# Nanobody substitutions at the CreA interface

The target is the CreA protein, and the binder is a 117-residue nanobody (VHH).

Target sequence: MTHKIAYAMLALILPLTACGGDKEVGEFKNDWLGNEIKIKQLQDPDIQGIVCHLSYFDRGVWDRLGKGNWFENPSNSSISCLQSGPIRIGRIDLDKSGEEVFDQNQSLVFKQLAVRRIYDADSDSLMYVSYSRKIVDGSAKMSLSTVPLFGRDVTWQNGKPASGN

Starting nanobody: QVQLVESGGGLVQSGDSLRLSCTASGRFSIINFMGWYRQAPGKRRELVADITIRGSTYYADSVKGRFTISRDNTKDTVYLQMNSLKPEDTAVYYCNAAIQIPAEDYWGKGTQVTVSS

Co-folded model of the target and the binder:
């Protein structure tokens, strides 16, 4: 179980870059209150050859302190994933519910957002869903990205699942 | 940029055990897979075992039940415990590390394992 909450509190610990699956790669100001849109590069820990980018809203400290952030609706996020090289797939959950790929304790963003990977055997595709953990106004905020595997350079380390499973 | 240093090979008798280790150094993103390949003279290099950063393992059928792979992510080190060694396990064993960004494989120089009957 990795806990990223205390990275700053554990200043004597060497950088855990090998344990992180995410890296900020872009940002710009959304407004004059210090709110930003940030882009994280995400690395699936069980699959080589796929990279994802997640955009999300990061509220500024002034907005958080002045507005009581506990009561605001979840912000949108958007994910896009693509093949970045030969794909090698380790053991992954093949149920229709899939699995979360990043622990909510890895960074502050994953306390509010989740990224889930689901394999669709019929289309031979990996689907990545980013979604808010909090439901407001009847639904989670979500986005979907699909990476096709058919006809690609793909190695299933534990054997390719049969279609329809 | 990324260097892999293997150790633990040698000459042993059939039925003996060896433990290989391989440490990655340099600057790199996460290493999705670390593992071991082997190549006997006149044969193609084959995957023996690998392990993901989350601990999911794969073993070739020829070594299942005899070999155990493990990984220490804090040291970027992978281990292969080889038990009940057979002469057909004789090969040069290569450490592999699969880096996500850029999506590249790195290889060690290899360590010889020789199993006499």
């Amino acid at each position: 179980m990795t806990h990223k909450i205390a990275y700053a509190m554990l200043a004597l610990i060497l950088p855990l870059t090998a344990c992180g699956g995410d890296k900020e790669v872009g940002e710009f100001k959304n407004d004059w209150l210090g709110n930003e849109i940030k882009i994280k590069q995400l690395q699936d820990p069980d699959i080589q050859g796929i990279v994802c980018h997640l955009s999300y809203f990061d509220r500024g400290v002034w907005d958080r302190l002045g507005k009581g952030n506990w009561f605001e609706n979840p912000s949108n996020s958007s994910i896009s994933c693509l093949q970045s090289g030969p794909i090698r797939i380790g053991r992954i959950d093949l149920d229709k519910s899939g699995e979360e790929v990043f622990d909510q304790n890895q960074s502050l963003v994953f306390k509010q957002l989740a990224v889930r990977r689901i394999y669709d055997a019929d289309s031979d595709s990996l689907m990545y869903v980013s979604y808010s953990r909090k439901i407001v106004d009847g639904s989670a905020k979500m986005s979907l990205s699909t990476v096709p595997l058919f006809g690609r350079d793909v190695t299933w380390q534990n054997g390719k699942p049969a279609s329809g499973n | 940029q990324v260097q892999l240093v293997e150790s633990g090979g040698g000459l042993v008798q059939s039925g003996d055990s060896l433990r290989l280790s391989c440490t990655a150094s340099g600057r790199f993103s996460i290493i999705n897979f670390m593992g071991w390949y082997r190549q006997a003279p006149g044969k193609r290099r084959e995957l023996v075992a690998d392990i993901t950063i989350r601990g999911s393992t794969y073993y070739a059928d020829s070594v299942k039940g005899r070999f155990t792979i493990s990984r220490d992510n804090t040291k970027d080190t992978v281990y292969l415990q080889m038990n009940s060694l057979k002469p057909e396990d004789t090969a040069v064993y290569y450490c592999n590390a699969a880096i996500q960004i850029p999506a590249e494989d790195y290889w060690g120089k290899g360590t010889q394992v020789t199993v006499s009957s």

The site on CreA combines strands and loops. It includes the stretch from Gln41 to Val51, a second stretch from Arg88 to Arg91, and Gln157 and Asn158 near the C-terminus. Numbering runs sequentially along each chain and follows no antibody scheme.

All structures and binding effects here are computed and would need to be confirmed by experiment. Each variant is built from and compared with the parent, meaning the best design up to that point.

## 1. p.Arg54His

The p.Arg54His variant is predicted to bind CreA less tightly than the parent. In CDR2, Arg54 lies against target Pro45 and forms a salt bridge with target Asp46, despite the like charge of target Arg117 nearby. Histidine is shorter and mostly uncharged, so it probably cannot keep that bridge. The variant has no reliable modelled pose, and Arg54 stays.

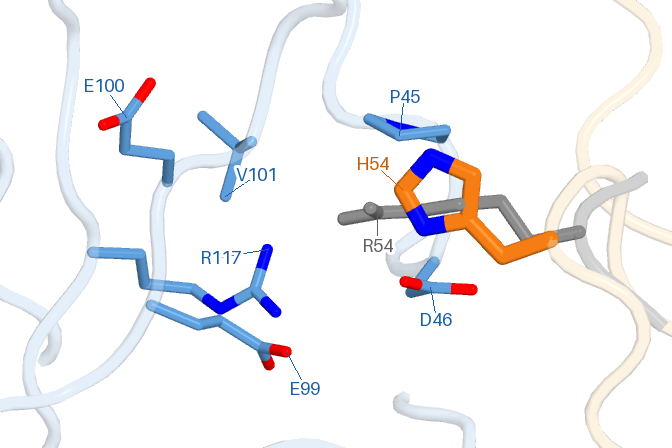
Close-up of p.Arg54His near target Pro45, Asp46 and Arg117, with the old side chain in gray, the new one in orange and target residues in blue. In every panel, a dashed line is a polar contact in that particular model; the discussion ignores those that don't recur across predictions.

## 2. p.Asp50Glu

Predicted annotation for p.Asp50Glu: affinity-neutral. Asp50 in CDR2 hydrogen-bonds to target Gln157. The longer glutamate keeps that bond, rests against Gln157 and reaches target Arg88 to form a salt bridge, while binder Asn32 loses contact with target Gln48. The gain and loss may offset each other, and the parent is unchanged.

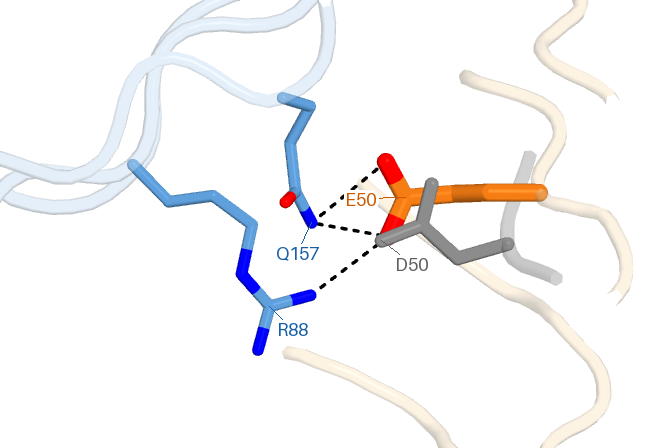
Close-up of p.Asp50Glu with target Arg88 and Gln157.

## 3. p.Tyr58Val

According to the structural model, p.Tyr58Val greatly increases binding to CreA. Tyr58 in CDR2 sits against target Gln157 and Asn158, and valine touches both of these as well as target Arg91. Elsewhere in the binder, Thr52 now contacts and hydrogen-bonds to target Asp46, and framework Tyr37 bonds to Gln157, although Asn32 loses contact with target Gln48.

Removing the bulky ring may let this face of the nanobody settle closer, which would explain the gains at neighboring positions. This variant becomes the parent.

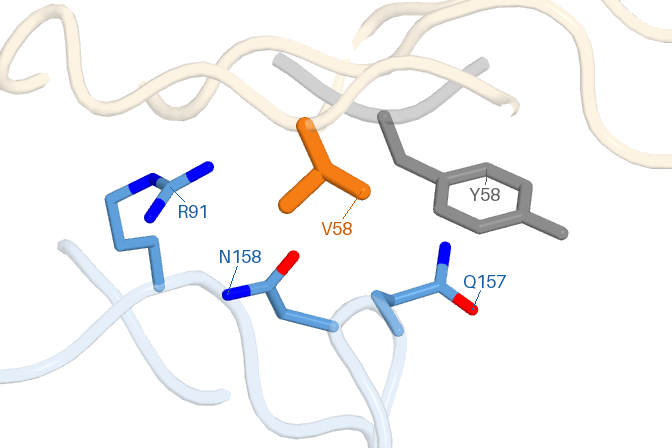
Close-up of p.Tyr58Val with target Arg91, Gln157 and Asn158.

## 4. p.Phe33Trp

The p.Phe33Trp variant is expected to bind more weakly than the parent. Phe33 in CDR1 lies between two target stretches, Asp46 to Gln48 and Arg88 to Gly90. Tryptophan gains target Gln157 but gives up Ile47 and Gln48.

Its neighbors change too. Binder Asn32 trades its bonds to the backbone of target Asp44 and Ile47 for a bond to target Gln43, and binder Ile30 loses contact with Gln43. The larger ring seems to disturb the seating of CDR1, and Phe33 is kept.

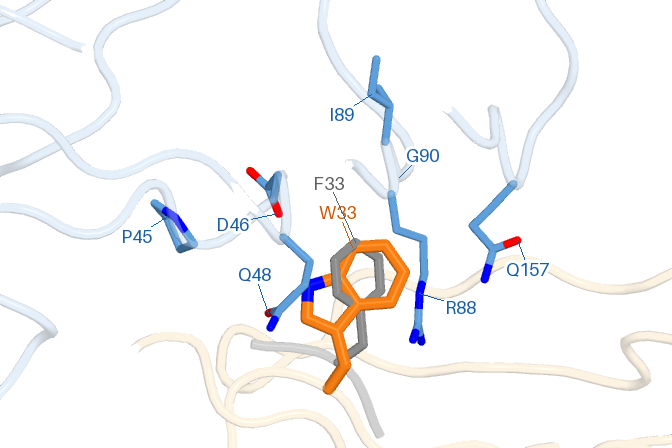
Close-up of p.Phe33Trp with target Asp46, Gln48, Arg88 to Gly90 and Gln157.

## 5. p.Phe33Ser

Predicted annotation for p.Phe33Ser: strongly affinity-reducing. Serine is small and polar, with little surface to replace the ring that spans the two target stretches. No dependable pose emerges, so a gap in the interface is a likely explanation but remains an inference. The substitution is dropped.

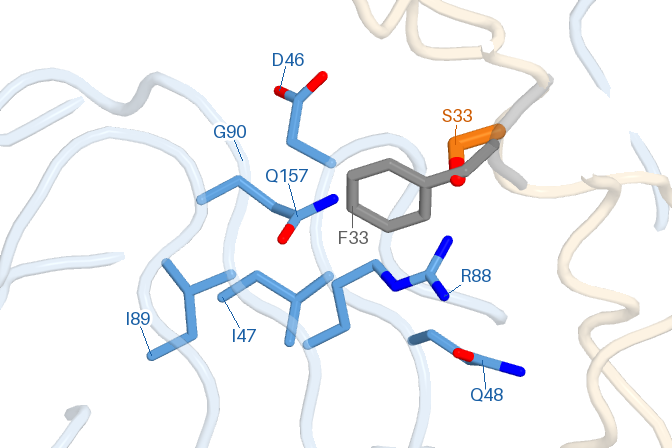
Close-up of p.Phe33Ser laid onto the parent's pose, with target Asp46 to Gln48 and Arg88 to Gly90.

## 6. p.Ala98Glu

In the structural model, p.Ala98Glu sharply decreases binding. Ala98 in CDR3 places its methyl group against target Gln48, which also hydrogen-bonds to the backbone of binder Ile99. The variant cannot be positioned with confidence. Glutamate may crowd this close contact or bury a charge in it, and alanine stays.

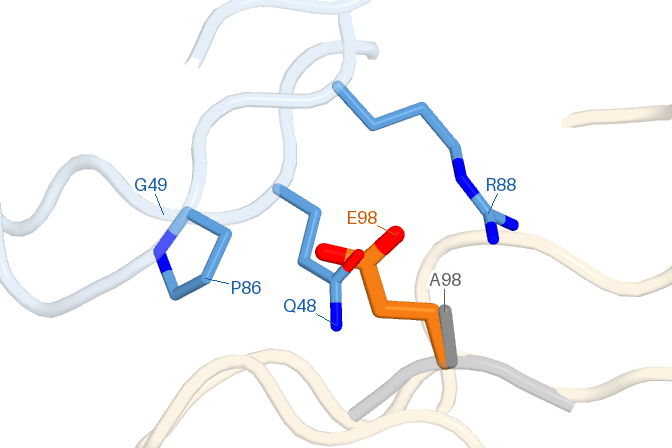
Close-up of p.Ala98Glu laid onto the parent's pose, with target Gln48, Gly49, Pro86 and Arg88.

## 7. p.Thr52His

The p.Thr52His variant is predicted to bind far less tightly than the parent. Thr52 in CDR2 sits against target Asp46 and hydrogen-bonds to it, a suitable role for a short side chain with a hydroxyl. Histidine can also donate a hydrogen bond, but its ring probably does not fit the same space. Its binding pose is uncertain, and Thr52 is retained.

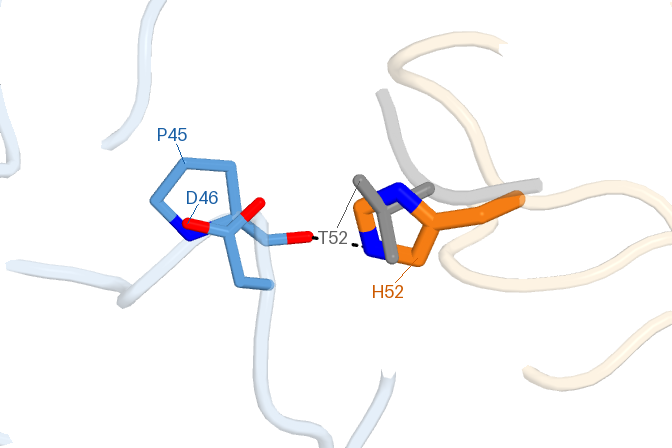
Close-up of p.Thr52His with target Pro45 and Asp46.

## 8. p.Val58Ile

Predicted annotation for p.Val58Ile: affinity-reducing. Isoleucine keeps valine's contacts with target Arg91, Gln157 and Asn158 and adds target Gly90, so the contacts alone do not explain the decline. Since tyrosine also does worse than valine here, the position may have little room to spare. Val58 stays.

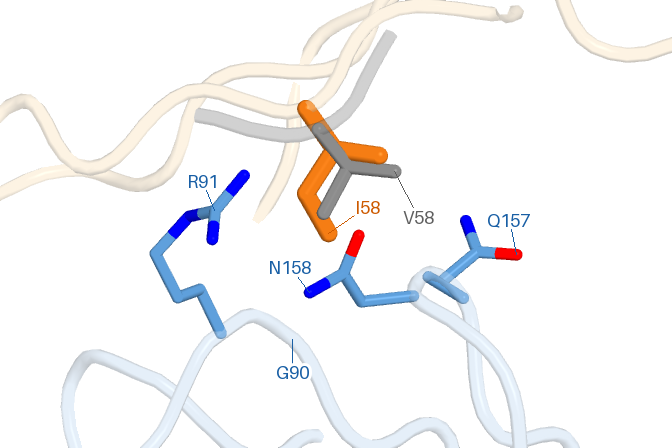
Close-up of p.Val58Ile with target Gly90, Arg91, Gln157 and Asn158.

## 9. p.Ser56Asn

The structural model indicates that p.Ser56Asn increases binding. Ser56 in CDR2 hydrogen-bonds to the backbone of target Arg91. Asparagine preserves that bond and adds one to target Asp46. Its amide can both donate and accept hydrogen bonds, and linking two separate target loops probably accounts for the gain. This variant becomes the parent.

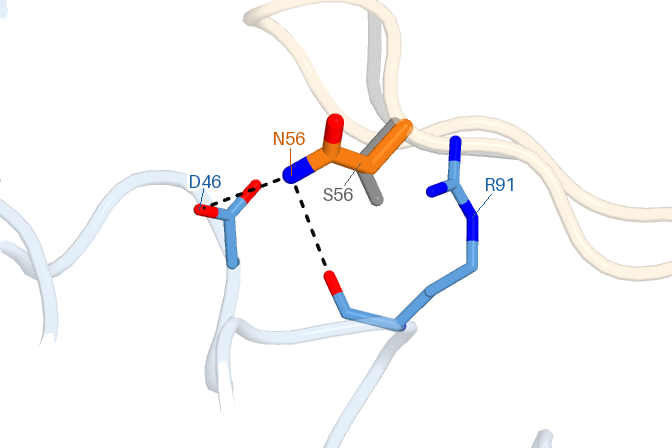
Close-up of p.Ser56Asn with target Asp46 and Arg91.

## 10. p.Asn56Asp

The p.Asn56Asp variant is expected to bind much more weakly than the parent. Aspartate has nearly the same shape as asparagine, but it lacks the donor group and puts a negative charge beside target Asp46. The bonds to Asp46 and the target Arg91 backbone disappear, and binder Thr52 no longer rests against Asp46. Charge repulsion and lost hydrogen bonding are the likely causes, and Asn56 is kept.

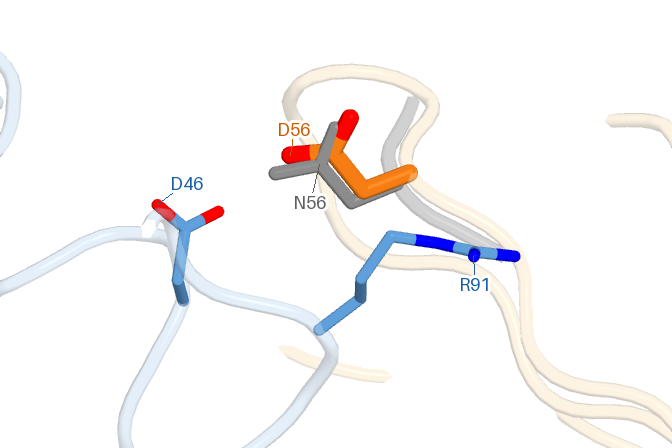
Close-up of p.Asn56Asp with target Asp46 and Arg91.

## 11. p.Asn32Val

Predicted annotation for p.Asn32Val: affinity-enhancing. Asn32 in CDR1 hydrogen-bonds to the backbone of target Asp44, whereas valine nestles against target Asp46, Ile47 and Gln48. Binder Gln100 picks up a bond to the Asp44 backbone, and the backbone of binder Ile30 bonds to target Gln43. Binder Phe33 gains target Gln157 while losing Asp46 and Ile47, and binder Arg54 makes less contact with Asp46.

A compact nonpolar group appears to fit this loop well, perhaps because the Asp44 backbone still has a hydrogen-bond partner. This variant becomes the parent.

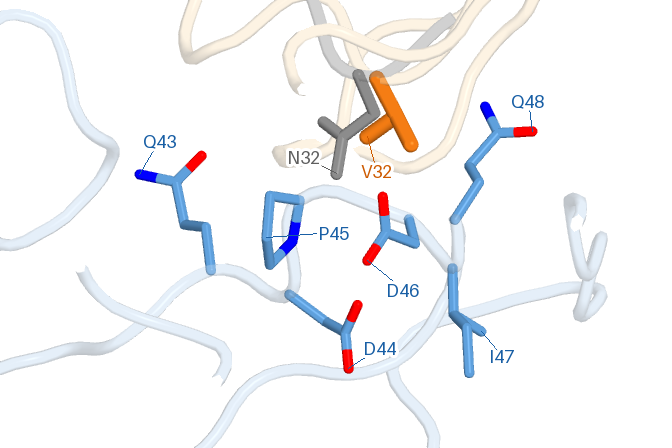
Close-up of p.Asn32Val with the target stretch from Gln43 to Gln48.

## 12. p.Phe33Gln

According to the structural model, p.Phe33Gln greatly decreases binding. In the current parent, Phe33 touches target Gln48, Arg88, Ile89, Gly90 and Gln157. Glutamine has more reach than serine, yet it too yields no trustworthy pose. A flexible polar chain is probably a poor stand-in for a flat hydrophobic ring, and the substitution is dropped.

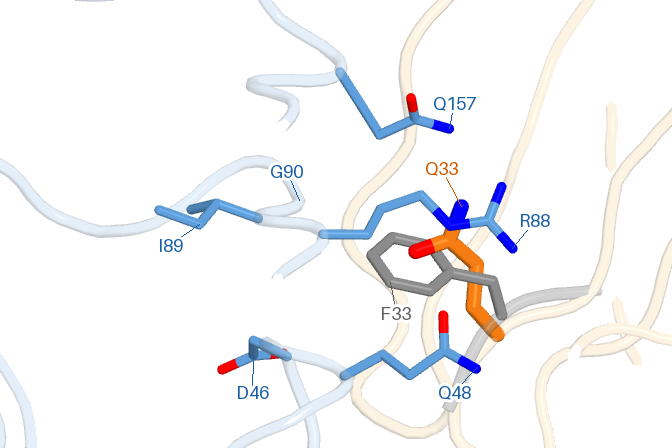
Close-up of p.Phe33Gln laid onto the parent's pose, with target Gln48, Arg88 to Gly90 and Gln157.

## 13. p.Thr57Glu

The p.Thr57Glu variant is predicted to bind about as well as the parent. Position 57 in CDR2 hydrogen-bonds to target Arg91 through its own backbone, which glutamate does just as threonine does. Binder Asn56 gains some contact with Arg91, but the new carboxylate forms no salt bridge. The side chain seems to matter little here, and Thr57 remains.

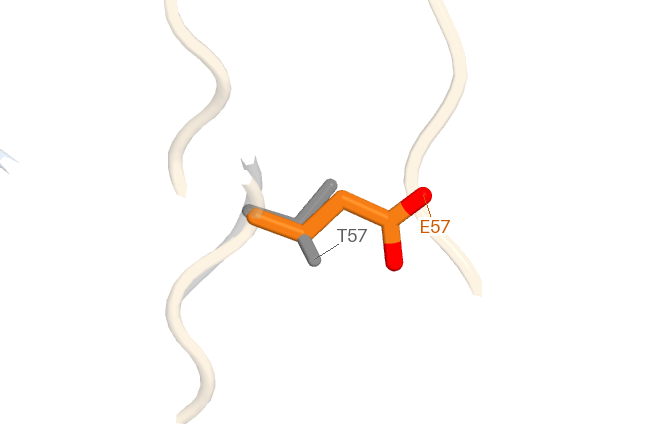
Close-up of p.Thr57Glu, with no target residue near enough to be drawn.

## 14. p.Phe33Val

Predicted annotation for p.Phe33Val: affinity-reducing. Valine only grazes target Arg88 and loses the ring's other contacts, and the backbone bond from binder Ile30 to target Gln43 also goes. Binder Leu47, Val58 and Ala103 gain contacts with target Gln157, Gly90 and Gly85 respectively, without making up the loss.

Valine fares less badly than serine or glutamine, which suggests that hydrophobicity helps but needs the right size and shape. Phe33 stays.

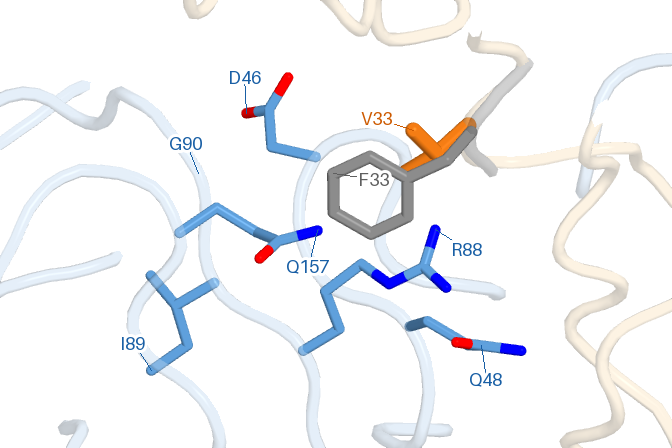
Close-up of p.Phe33Val with target Gln48, Arg88 to Gly90 and Gln157.

## 15. p.Arg54Val

In the structural model, p.Arg54Val decreases binding. In this parent, Arg54 forms salt bridges with target Asp46 and Glu99, bonds to the backbone of target Glu100, and lies along target Pro45 and Val101. Valine keeps only the Pro45 contact. As with histidine, losing a long, positively charged side chain seems to outweigh any relief from repulsion by target Arg117. Arg54 is retained.

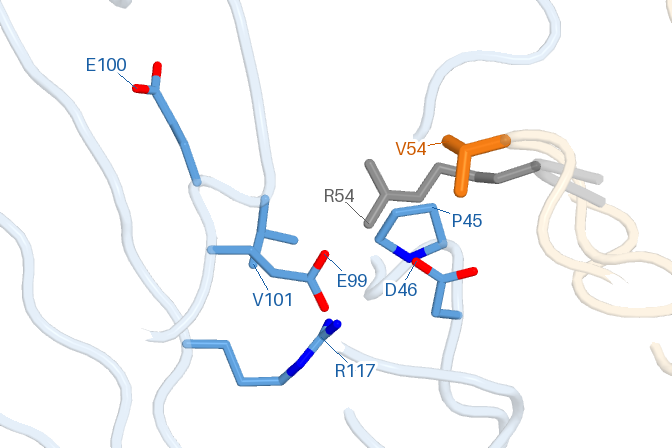
Close-up of p.Arg54Val with target Pro45, Asp46, Glu99 to Val101 and Arg117.

## 16. p.Ile53Tyr

The p.Ile53Tyr variant is expected to bind about as tightly as the parent. Ile53 in CDR2 rests on target Pro45. Tyrosine does the same and adds a hydrogen bond between the two backbones, while binder Arg54 regains contact with target Asp46. These additions bring no clear predicted benefit, so either side chain may cover the proline adequately. Ile53 stays.

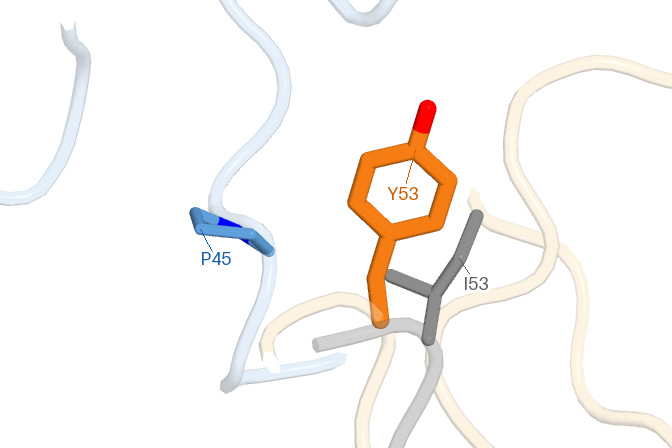
Close-up of p.Ile53Tyr with target Pro45.

## 17. p.Asn96Trp

Predicted annotation for p.Asn96Trp: affinity-neutral. Asn96, at the base of CDR3, hydrogen-bonds to target Arg88, whereas tryptophan lies against that arginine. Binder Asn56 gains contact with target Arg91, and binder Tyr37 loses its bond to target Gln157. The new surface contact may roughly balance the lost hydrogen bonds, and the parent is unchanged.

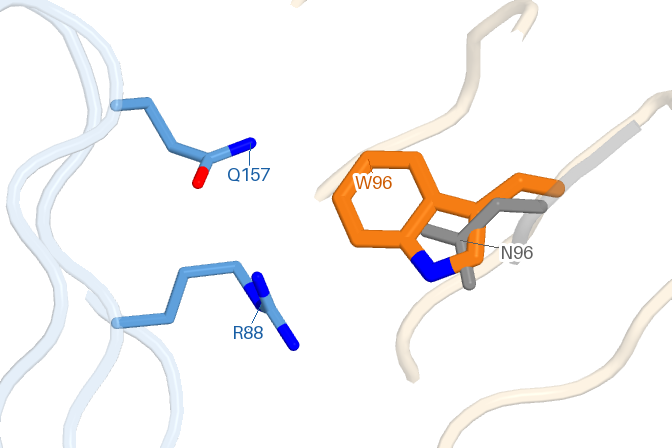
Close-up of p.Asn96Trp with target Arg88 and Gln157.

## The resulting design

The best design overall is p.Asn32Val + p.Ser56Asn + p.Tyr58Val. It is predicted to bind far better than the starting nanobody, and its interface is modelled with confidence.

Final nanobody: QVQLVESGGGLVQSGDSLRLSCTASGRFSIIVFMGWYRQAPGKRRELVADITIRGNTVYADSVKGRFTISRDNTKDTVYLQMNSLKPEDTAVYYCNAAIQIPAEDYWGKGTQVTVSS

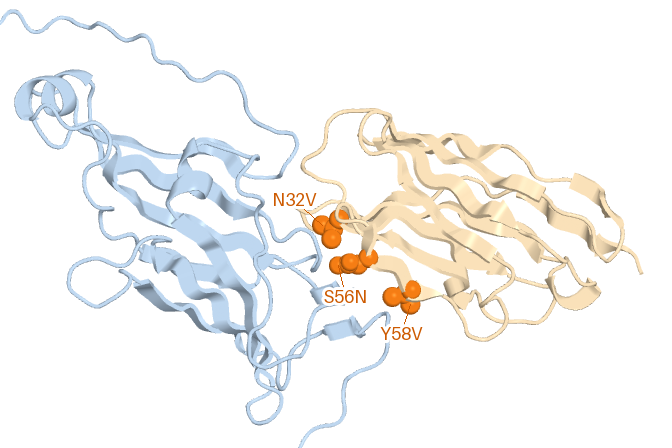
The whole final complex, with CreA in pale blue, the nanobody in pale orange and the side chains that differ from the start as orange spheres.

## What CreA wants from a binder

In CDR1, the predictions favor a compact nonpolar side chain at position 32, against target Asp46 to Gln48. They favor phenylalanine at 33, between target Gln48 and the Arg88 to Gly90 stretch. The larger, smaller and polar replacements tried at 33 all do worse.

In CDR2, they favor surrounding target Asp46 with complementary groups: a small hydroxyl side chain at 52, arginine at 54, and a neutral amide at 56 that also reaches the target Arg91 backbone. Position 58 does best with a small branched residue beside target Gln157 and Asn158.

In CDR3, alanine at 98 suits the close approach to target Gln48. Binder Gln100 bonds to the target backbone, Ile101 covers target Gln41, Gln43 and Val51, and Asp105 pairs with target Arg88, although no variant tests these three positions. Positions 50, 53, 57 and 96 each tolerate the substitution tried, without a clear gain.

The predictions argue against a negative charge at 56 or 98, extra bulk at 52 or 58, and loss of the long, positive side chain at 54. Added contacts alone do not reliably improve predicted binding at this site, where matching size and charge appears to matter more.